# Nanobody interface with Bordetella acyl carrier protein

The target is acyl carrier protein from Bordetella.

Target sequence: MATLPDTPVLREKLAAIIARTCRCEPAPLLDNHAFASVIEQFDSLAILEILLEIETEFGLSTDEMLPAEHHVGAQEFTSVFPRNLDDLAAYMRQVHARRPANTTQVSP

Starting nanobody (VHH), numbered sequentially along the chain: QLQLVESGGGLVQAGGSLRLSCTASGSVFLMGWFRQGPGKEREFVAVIGPERGITYYVDSVKGRFTISRDNAKNTLYLQMNSLKSEDTAVYYCAAIVAPNVFAFYWGKGTRVTVSS

The predicted pose of the binder on its target:
């Protein structure tokens, strides 16, 4: 079972992931600048790439990190991806806290 | 509103192959596949970008599955080779319609059953 690191370590890991994935410098991210101001092409592809790397590193699935699923003929979400590193770290803790029970015998 | 229609699911023996298709009713930016196995959460399988040919796969399918798209037909494909019982799932087509929109549209899914 994956656990999230404490915030200082989590921030460093997220900055490294985003810097590598999006080819940007980690320092502005660690200074909590908006992703849109640091990443040259911050679009839904970049966001998906970041989510896939988060899944690899922390075990939070891409599906868990997204809003509730759409029906066929999908309705628009009003959700917006976290704007900066601190918002992302906070969001990840919320997603992690929503996971099924920590017990070894969870109902089916 | 965007519609995604999957096809190609079915029953196949382990080691076999299937090709899934998904046709979109309108313009799309990213297309991909997720799946939900019995008693499991839905998981990411593969995604393909619009023009750069950028692809991502979950590790468990790398080397066995190939995602592709035909932009002229507005159709996404998933070639599944060397199928295993753990690949049994409902496979969902998913799409993002534009680069600045962070919202997935989902198909109804197509069932794949891999028998031993």
């Amino acid at each position: 079972m994956a656990t999230l690191p404490d915030t200082p370590v989590l921030r460093e890991k997220l900055a490294a992931i985003i810097a590598r994935t999006c080819r940007c410098e980690p320092a502005p991210l660690l200074d909590n600048h908006a992703f849109a101001s640091v990443i040259e092409q911050f679009d839904s592809l970049a966001i998906l790439e970041i989510l896939l790397e988060i899944e690899t590193e922390f075990g939070l699935s891409t599906d868990e990190m997204l809003p509730a699923e759409h029906h066929v003929g999908a309705q628009e979400f009003t959700s917006v991806f976290p704007r900066n590193l601190d918002d992302l770290a906070a969001y990840m803790r919320q997603v992690h806290a929503r996971r099924p029970a920590n017990t070894t015998q969870v109902s089916p | 509103q965007l519609q995604l229609v999957e096809s190609g699911g079915g029953l196949v023996q382990a080691g076999g192959s299937l090709r899934l298709s998904c046709t979109a009713s309108g313009s799309v930016f990213l297309m991909g596949w997720f799946r939900q196995g019995p008693g499991k959460e839905r998981e990411f399988v593969a995604v393909i970008g619009p023009e750069r040919g950028i692809t991502y796969y979950v590790d468990s399918v790398k080397g066995r599955f190939t995602i592709s798209r035909d932009n002229a037909k507005n159709t996404l494909y998933l070639q599944m080779n060397s199928l295993k019982s753990e690949d049994t799932a409902v496979y969902y087509c998913a799409a993002i319609v534009a680069p600045n929109v962070f919202a997935f549209y989902w198909g109804k899914g197509t069932r794949v059953t891999v028998s031993s």

Every gain, loss and unchanged result described here, like every structure, is a computational estimate rather than a measurement.

## CDR3 and the residues flanking CDR2

The first round makes the change Y105I in the binder's CDR3, where the tyrosine only grazes target E76. In the prediction, Y105I appears to have essentially no effect on binding. The nanobody shifts and I105 finds no lasting contact, which suggests that this position contributes little. The starting design remains the parent sequence, the best design so far and the base for each new change.

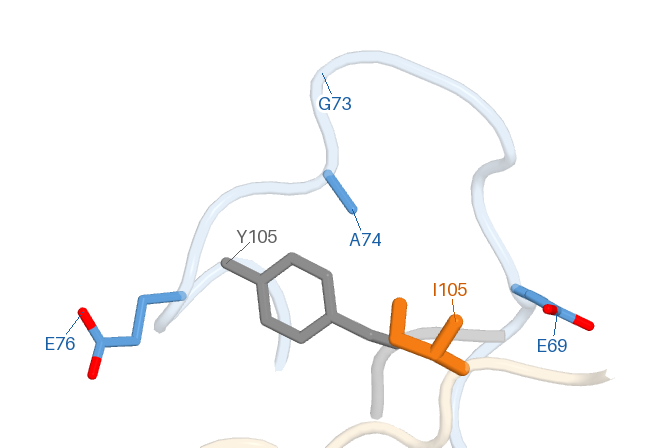
Binder change Y105I near target E69, G73, A74 and E76, with the old side chain in gray, the new one in orange and target residues in blue. Only one of the repeated predictions is pictured each time, with dashes for its possible hydrogen bonds; the text goes by what most predictions agree on, which may be fewer bonds.

Round 2 combines V47W and P99Y. Binder V47 rests against target L48, while P99 lies on target D43 and makes backbone hydrogen bonds to S44. The model suggests that the pair leaves affinity far lower than before. No reliable binding arrangement emerges, perhaps because one or both large rings crowd a closely fitted site.

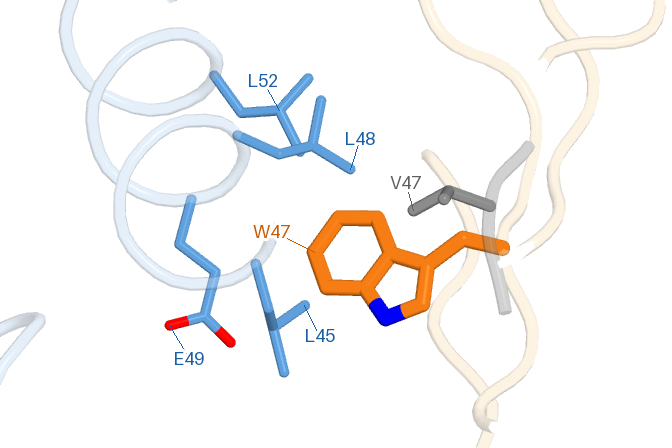
Binder change V47W with target L45, L48, E49 and L52.

Round 3 pairs Y56K with F104H. Binder Y56 hydrogen-bonds to target E49 and lies against both E49 and L52, and binder F104 touches target L66. Incorporating the two changes is predicted to reduce affinity. The complex is too uncertain to assign new contacts, though a polar histidine may be a poorer partner for leucine than phenylalanine is.

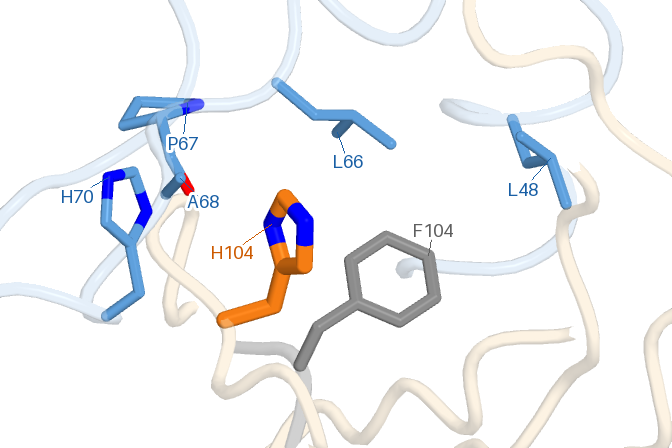
Binder change F104H with target L48, L66, P67 and H70.

Round 4 tries L30H and Y56R, replacing the binder leucine on target L45 and the tyrosine over target E49 and L52. What this variant does to predicted binding, relative to the parent sequence, is reduce it. The nanobody has no dependable placement. Arginine could in principle pair with target E49, but any such attraction seems insufficient to offset the altered packing.

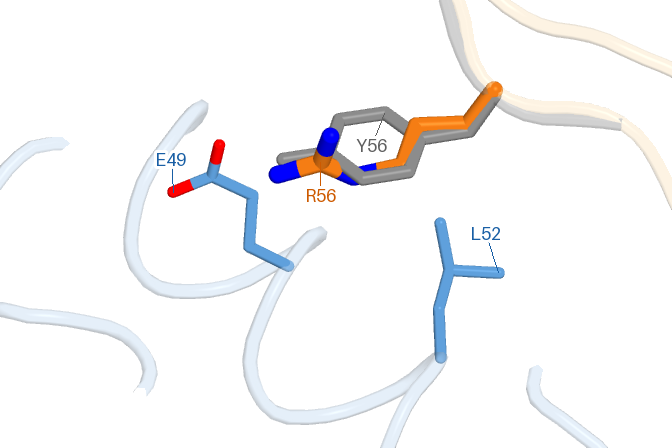
Binder change Y56R beside target E49 and L52, with the variant laid onto the parent sequence's pose.

## The loops around target S44 and L45

Round 5 introduces L30F and P99K. Binder L30 contacts target L45, next to the D43 and S44 that binder P99 holds. The modelled changes appear to impair binding, and they leave the docking unresolved. Lysine offers a charge complementary to target D43, but it also gives up the proline ring, which may keep CDR3 in shape.

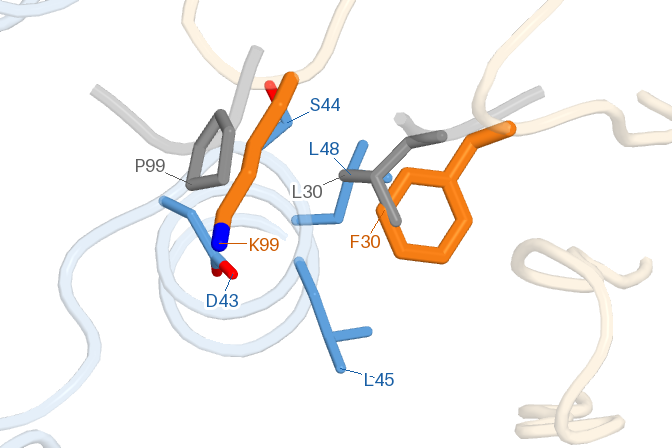
Binder changes P99K and L30F with target D43, S44, L45 and L48.

In round 6, I96H replaces a binder side chain that leans on target S44, and Y105S removes the ring that brushes target E76. The model suggests that affinity ends up much lower than before. No trustworthy complex is available to inspect. Since position 105 tolerates isoleucine, suspicion falls on the histidine at 96, although serine at 105 is not tested alone.

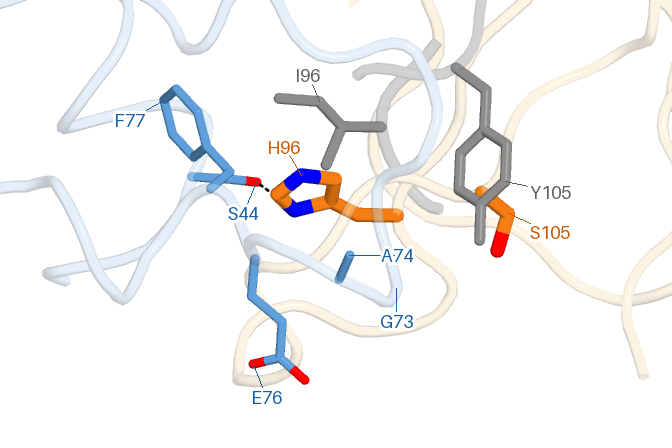
Binder changes I96H and Y105S with target S44, E76 and F77.

Round 7 makes F29H and A98G. Binder F29 sits against target L45, and A98 forms a backbone hydrogen bond with target S44. Incorporating both is expected to reduce affinity sharply. The new contacts cannot be read with confidence. Histidine may cover the leucine less well, and glycine may loosen the loop even though it keeps the backbone atoms needed for the bond.

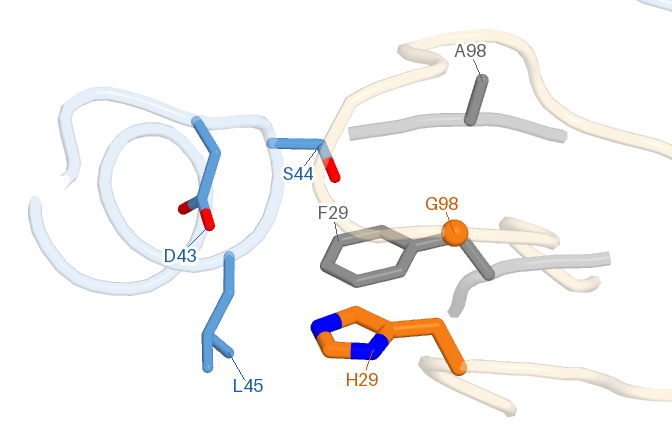
Binder changes F29H and A98G with target D43, S44 and L45.

Round 8 makes a single change, P99M, at the binder proline that touches target D43 and hydrogen-bonds to S44. What P99M does to computed binding is weaken it, and the nanobody no longer has a well-defined position. Here the loss belongs to one residue. Proline restricts backbone rotation, so it probably presents the main chain to target S44 in a way that methionine cannot.

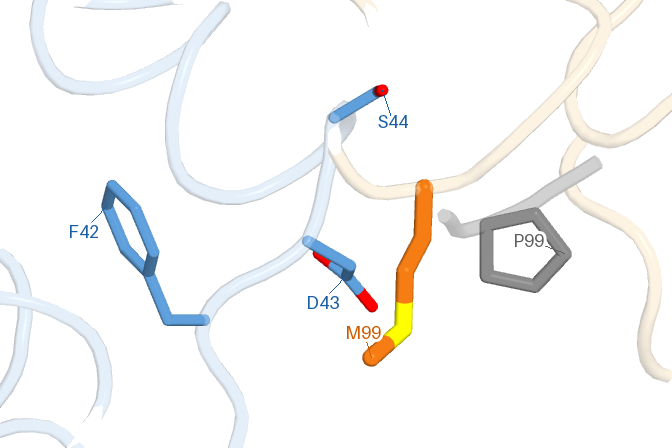
Binder change P99M with target F42, D43 and S44.

## Contacts along the target helix from S44 to L52

Round 9 joins A98S to F102I. Binder A98 bonds through its backbone to target S44, while F102 nestles among target I47, L51 and L66. In the model, the pair appears to impair binding, with no convincing docked structure. Isoleucine is still hydrophobic, but its shorter, branched shape may fail to span the patch that the ring covers. The serine could also contribute.

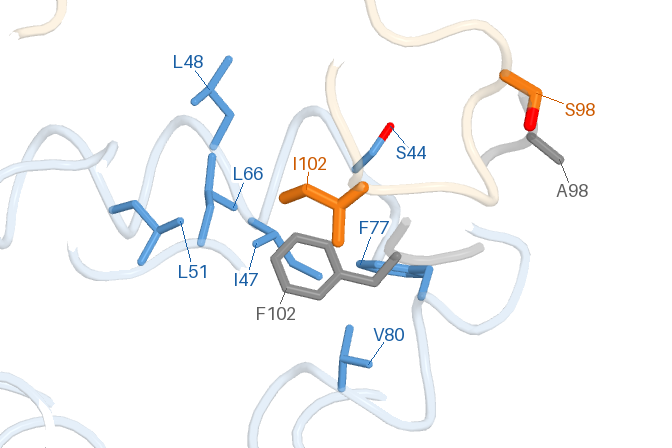
Binder changes F102I and A98S with target S44, I47, L51 and L66.

Round 10 tests Y56N alone, removing the binder ring that lies on target E49 and L52 and hydrogen-bonds to E49. The model suggests that Y56N leaves affinity about where it was, so the parent sequence stays. The nanobody repositions, and N56 makes only a glancing contact with target L52. The tyrosine and its hydrogen bond therefore seem dispensable.

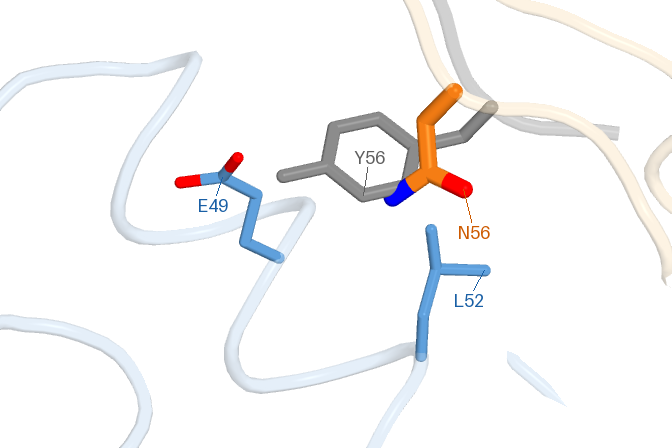
Binder change Y56N with target E49 and L52.

Round 11 combines L30S, at a contact with target L45, and A98T, at a backbone hydrogen bond to target S44. Incorporating them is predicted to reduce affinity. How this variant would sit on the target is unclear. Serine offers little nonpolar surface to the leucine, and the branched threonine may disturb the CDR3 backbone, but the two effects cannot be separated.

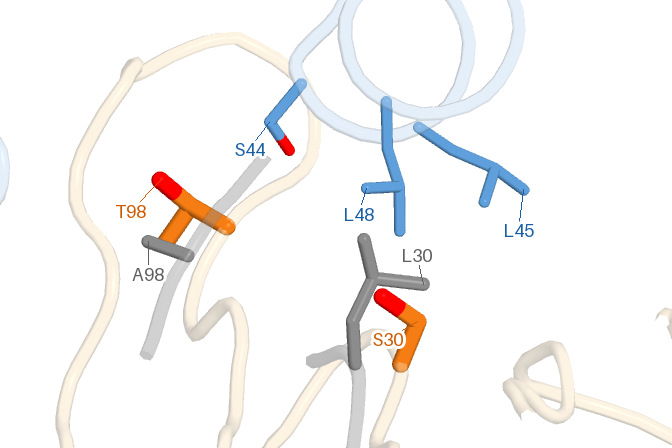
Binder changes L30S and A98T with target S44, L45 and L48.

## CDR3 and the surface around target F77

Round 12 makes A103L, enlarging a binder side chain that rests on target F77. What A103L does to predicted binding, relative to the parent sequence, is improve it, and the variant becomes the new parent sequence. The nanobody shifts, yet L103 only skims target F77. That contact does not explain the gain, which may come from the way the whole interface resettles.

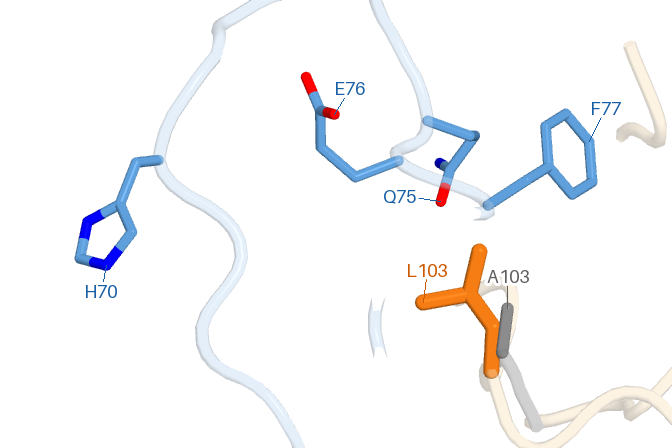
Binder change A103L with target H70, Q75, E76 and F77.

Round 13 tries F102L. In the new parent sequence, binder F102 contacts target S44, I47, L51, L66 and P67. F102L appears to impair modelled binding and is not kept. The pose moves: L102 keeps the other partners and reaches target F77 and F81 but loses L51, while binder N100 gains a main-chain hydrogen bond with target F77. These additions do not seem to replace a broad aromatic ring that extends to target L51.

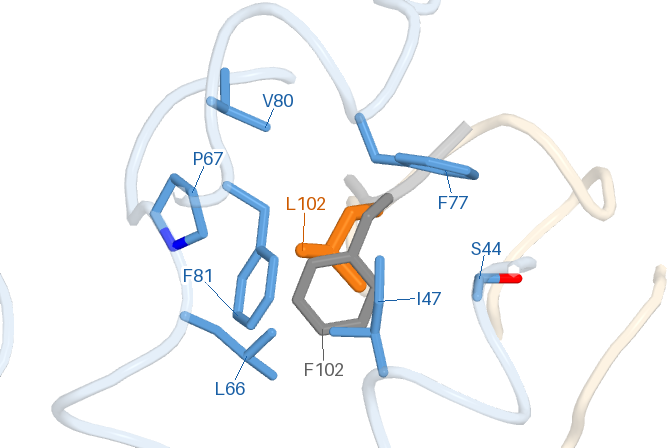
Binder change F102L with target S44, I47, L66, P67, F77 and F81.

## The face around target L45 and E49

Round 14 pairs F29T with A98K, altering the binder ring on target L45 and the alanine whose backbone bonds to target S44. The model suggests that this leaves affinity far below that of the parent sequence. It yields no credible binding geometry. Threonine may be too small to cover the leucine, and a long lysine may be hard to accommodate in place of alanine.

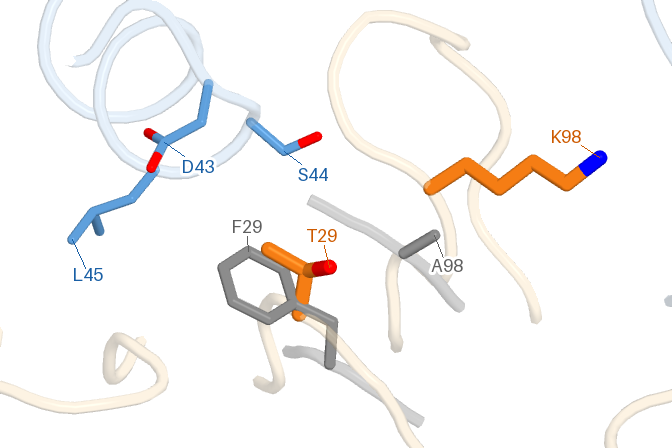
Binder changes F29T and A98K with target D43, S44 and L45.

Round 15 makes Y56H and V101K. Binder Y56 now lies against target E49 and L52 without a hydrogen bond, and V101 touches target F77. Incorporating the pair is expected to reduce affinity. H56 keeps both contacts and hydrogen-bonds to target E49, but K101 lies against target E76 instead of F77, and binder A98 loses its bond to target S44. Giving up the valine's hydrophobic contact is a plausible cost, though neither change is isolated.

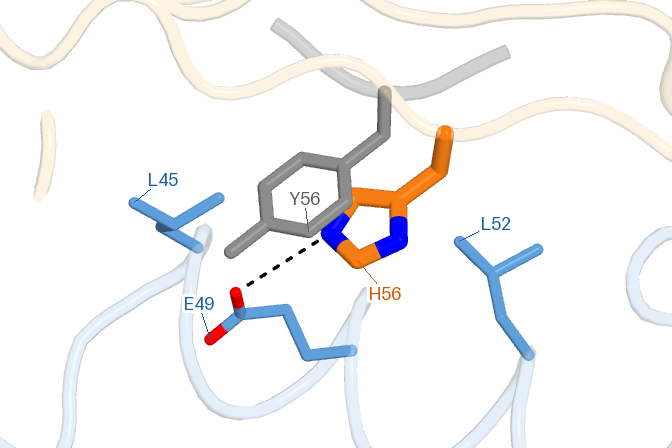
Binder change Y56H with target L45, E49 and L52.

Round 16 introduces F29Q and L30S at the neighbouring CDR1 residues that both touch target L45. What this variant does to computed binding is reduce it greatly. Its position on the target cannot be established. Both replacements are polar, so the likely cause is the loss of a hydrophobic cover over target L45.

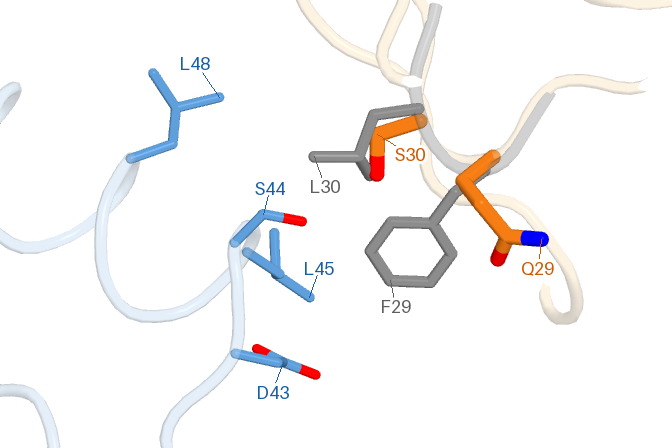
Binder changes L30S and F29Q near target D43, S44, L45 and L48, with the variant laid onto the parent sequence's pose.

Round 17 combines G49E and Y56I. Binder G49 has no consistent target contact, while Y56 lies over target E49 and L52. In the prediction, the pair appears to improve binding, and both changes join A103L in the parent sequence. The binder's new E49 rests on target L45, and I56 touches only the target's own E49. Target S44 gains a contact from binder F29 and a backbone hydrogen bond from V101, while losing the one from A98. The glutamate's methylene groups may add packing that glycine cannot supply, but either change could account for the gain.

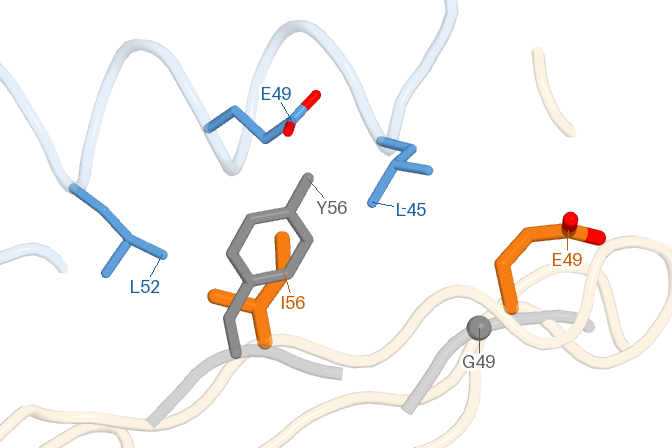
Binder changes Y56I and G49E with target L45, E49 and L52.

## The patch around target I47, L51 and L66

Round 18 tests V47W with F102Y. Binder V47 meets target L48, and F102 now contacts target S44, I47, L48, L51 and L66. The model suggests that the changes leave affinity far lower than before, with no reliable complex. Both variants containing V47W fare very poorly, which points to limited room at that position without proving it. The tyrosine hydroxyl may also be unwelcome in a largely nonpolar patch.

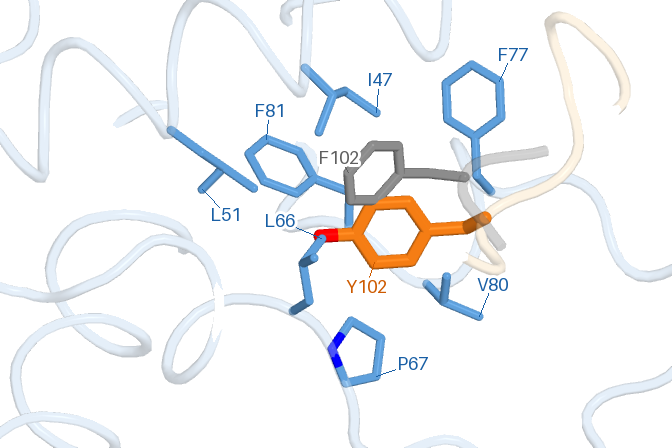
Binder change F102Y with target I47, L51, L66, P67 and F81.

Round 19 makes P50V and F102W. Binder P50 has no stable contact with the target, and F102 occupies the same patch as in round 18. Incorporating the two changes is predicted to boost affinity, and both are kept. W102 retains all the phenylalanine's partners and adds target P67 and F81, although target S44 loses its contact with binder F29 and its bond to V101. The larger ring probably fills the patch more fully. V50 still has no lasting contact, but an indirect effect on CDR2 cannot be excluded.

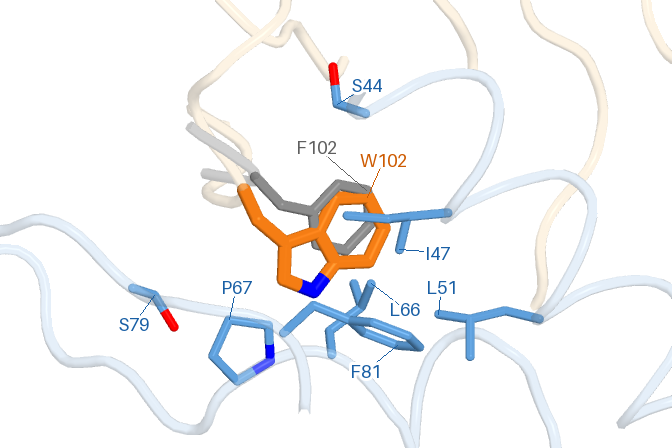
Binder change F102W with target S44, I47, L51, L66, P67 and F81.

## The interface as a whole

The best design overall carries G49E, P50V, Y56I, F102W and A103L. It is predicted to bind far better than the starting nanobody, and its interface is modelled with confidence.

Final sequence: QLQLVESGGGLVQAGGSLRLSCTASGSVFLMGWFRQGPGKEREFVAVIEVERGITIYVDSVKGRFTISRDNAKNTLYLQMNSLKSEDTAVYYCAAIVAPNVWLFYWGKGTRVTVSS

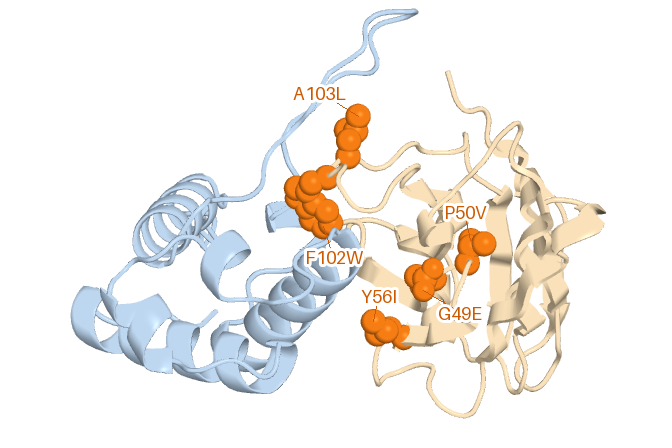
The final complex, with the target in pale blue, the binder in pale orange and the side chains that differ from the start as orange spheres.

The predictions favor a largely hydrophobic binding face. At binder position 102 they prefer a large aromatic side chain against target I47, L48, L51, L66, P67 and F81. Around it, binder F34, F104 and W106 meet target L66, and L103 meets target F77. Target L45 is best covered by nonpolar binder residues at 29 and 30, supported by binder E49 and I54, while the binder's compact V47 and aromatic F44 meet target L48 and L52 respectively.

The favored design also keeps two polar anchors: the backbone of binder P99 on target S44, with binder I96 alongside, and a salt bridge from binder R42 to target D63, which no round tests. Binder positions 56 and 105 do not appear to need tyrosine.

The clearest changes to avoid, on predicted binding, are methionine in place of P99 and leucine at 102. With less certainty, since the evidence comes from paired changes, the predictions also disfavor polar residues at 29 and 30, tryptophan at 47, histidine at 96 or 104, replacement of A98, and added positive charges at the interface, even beside the target's acidic residues.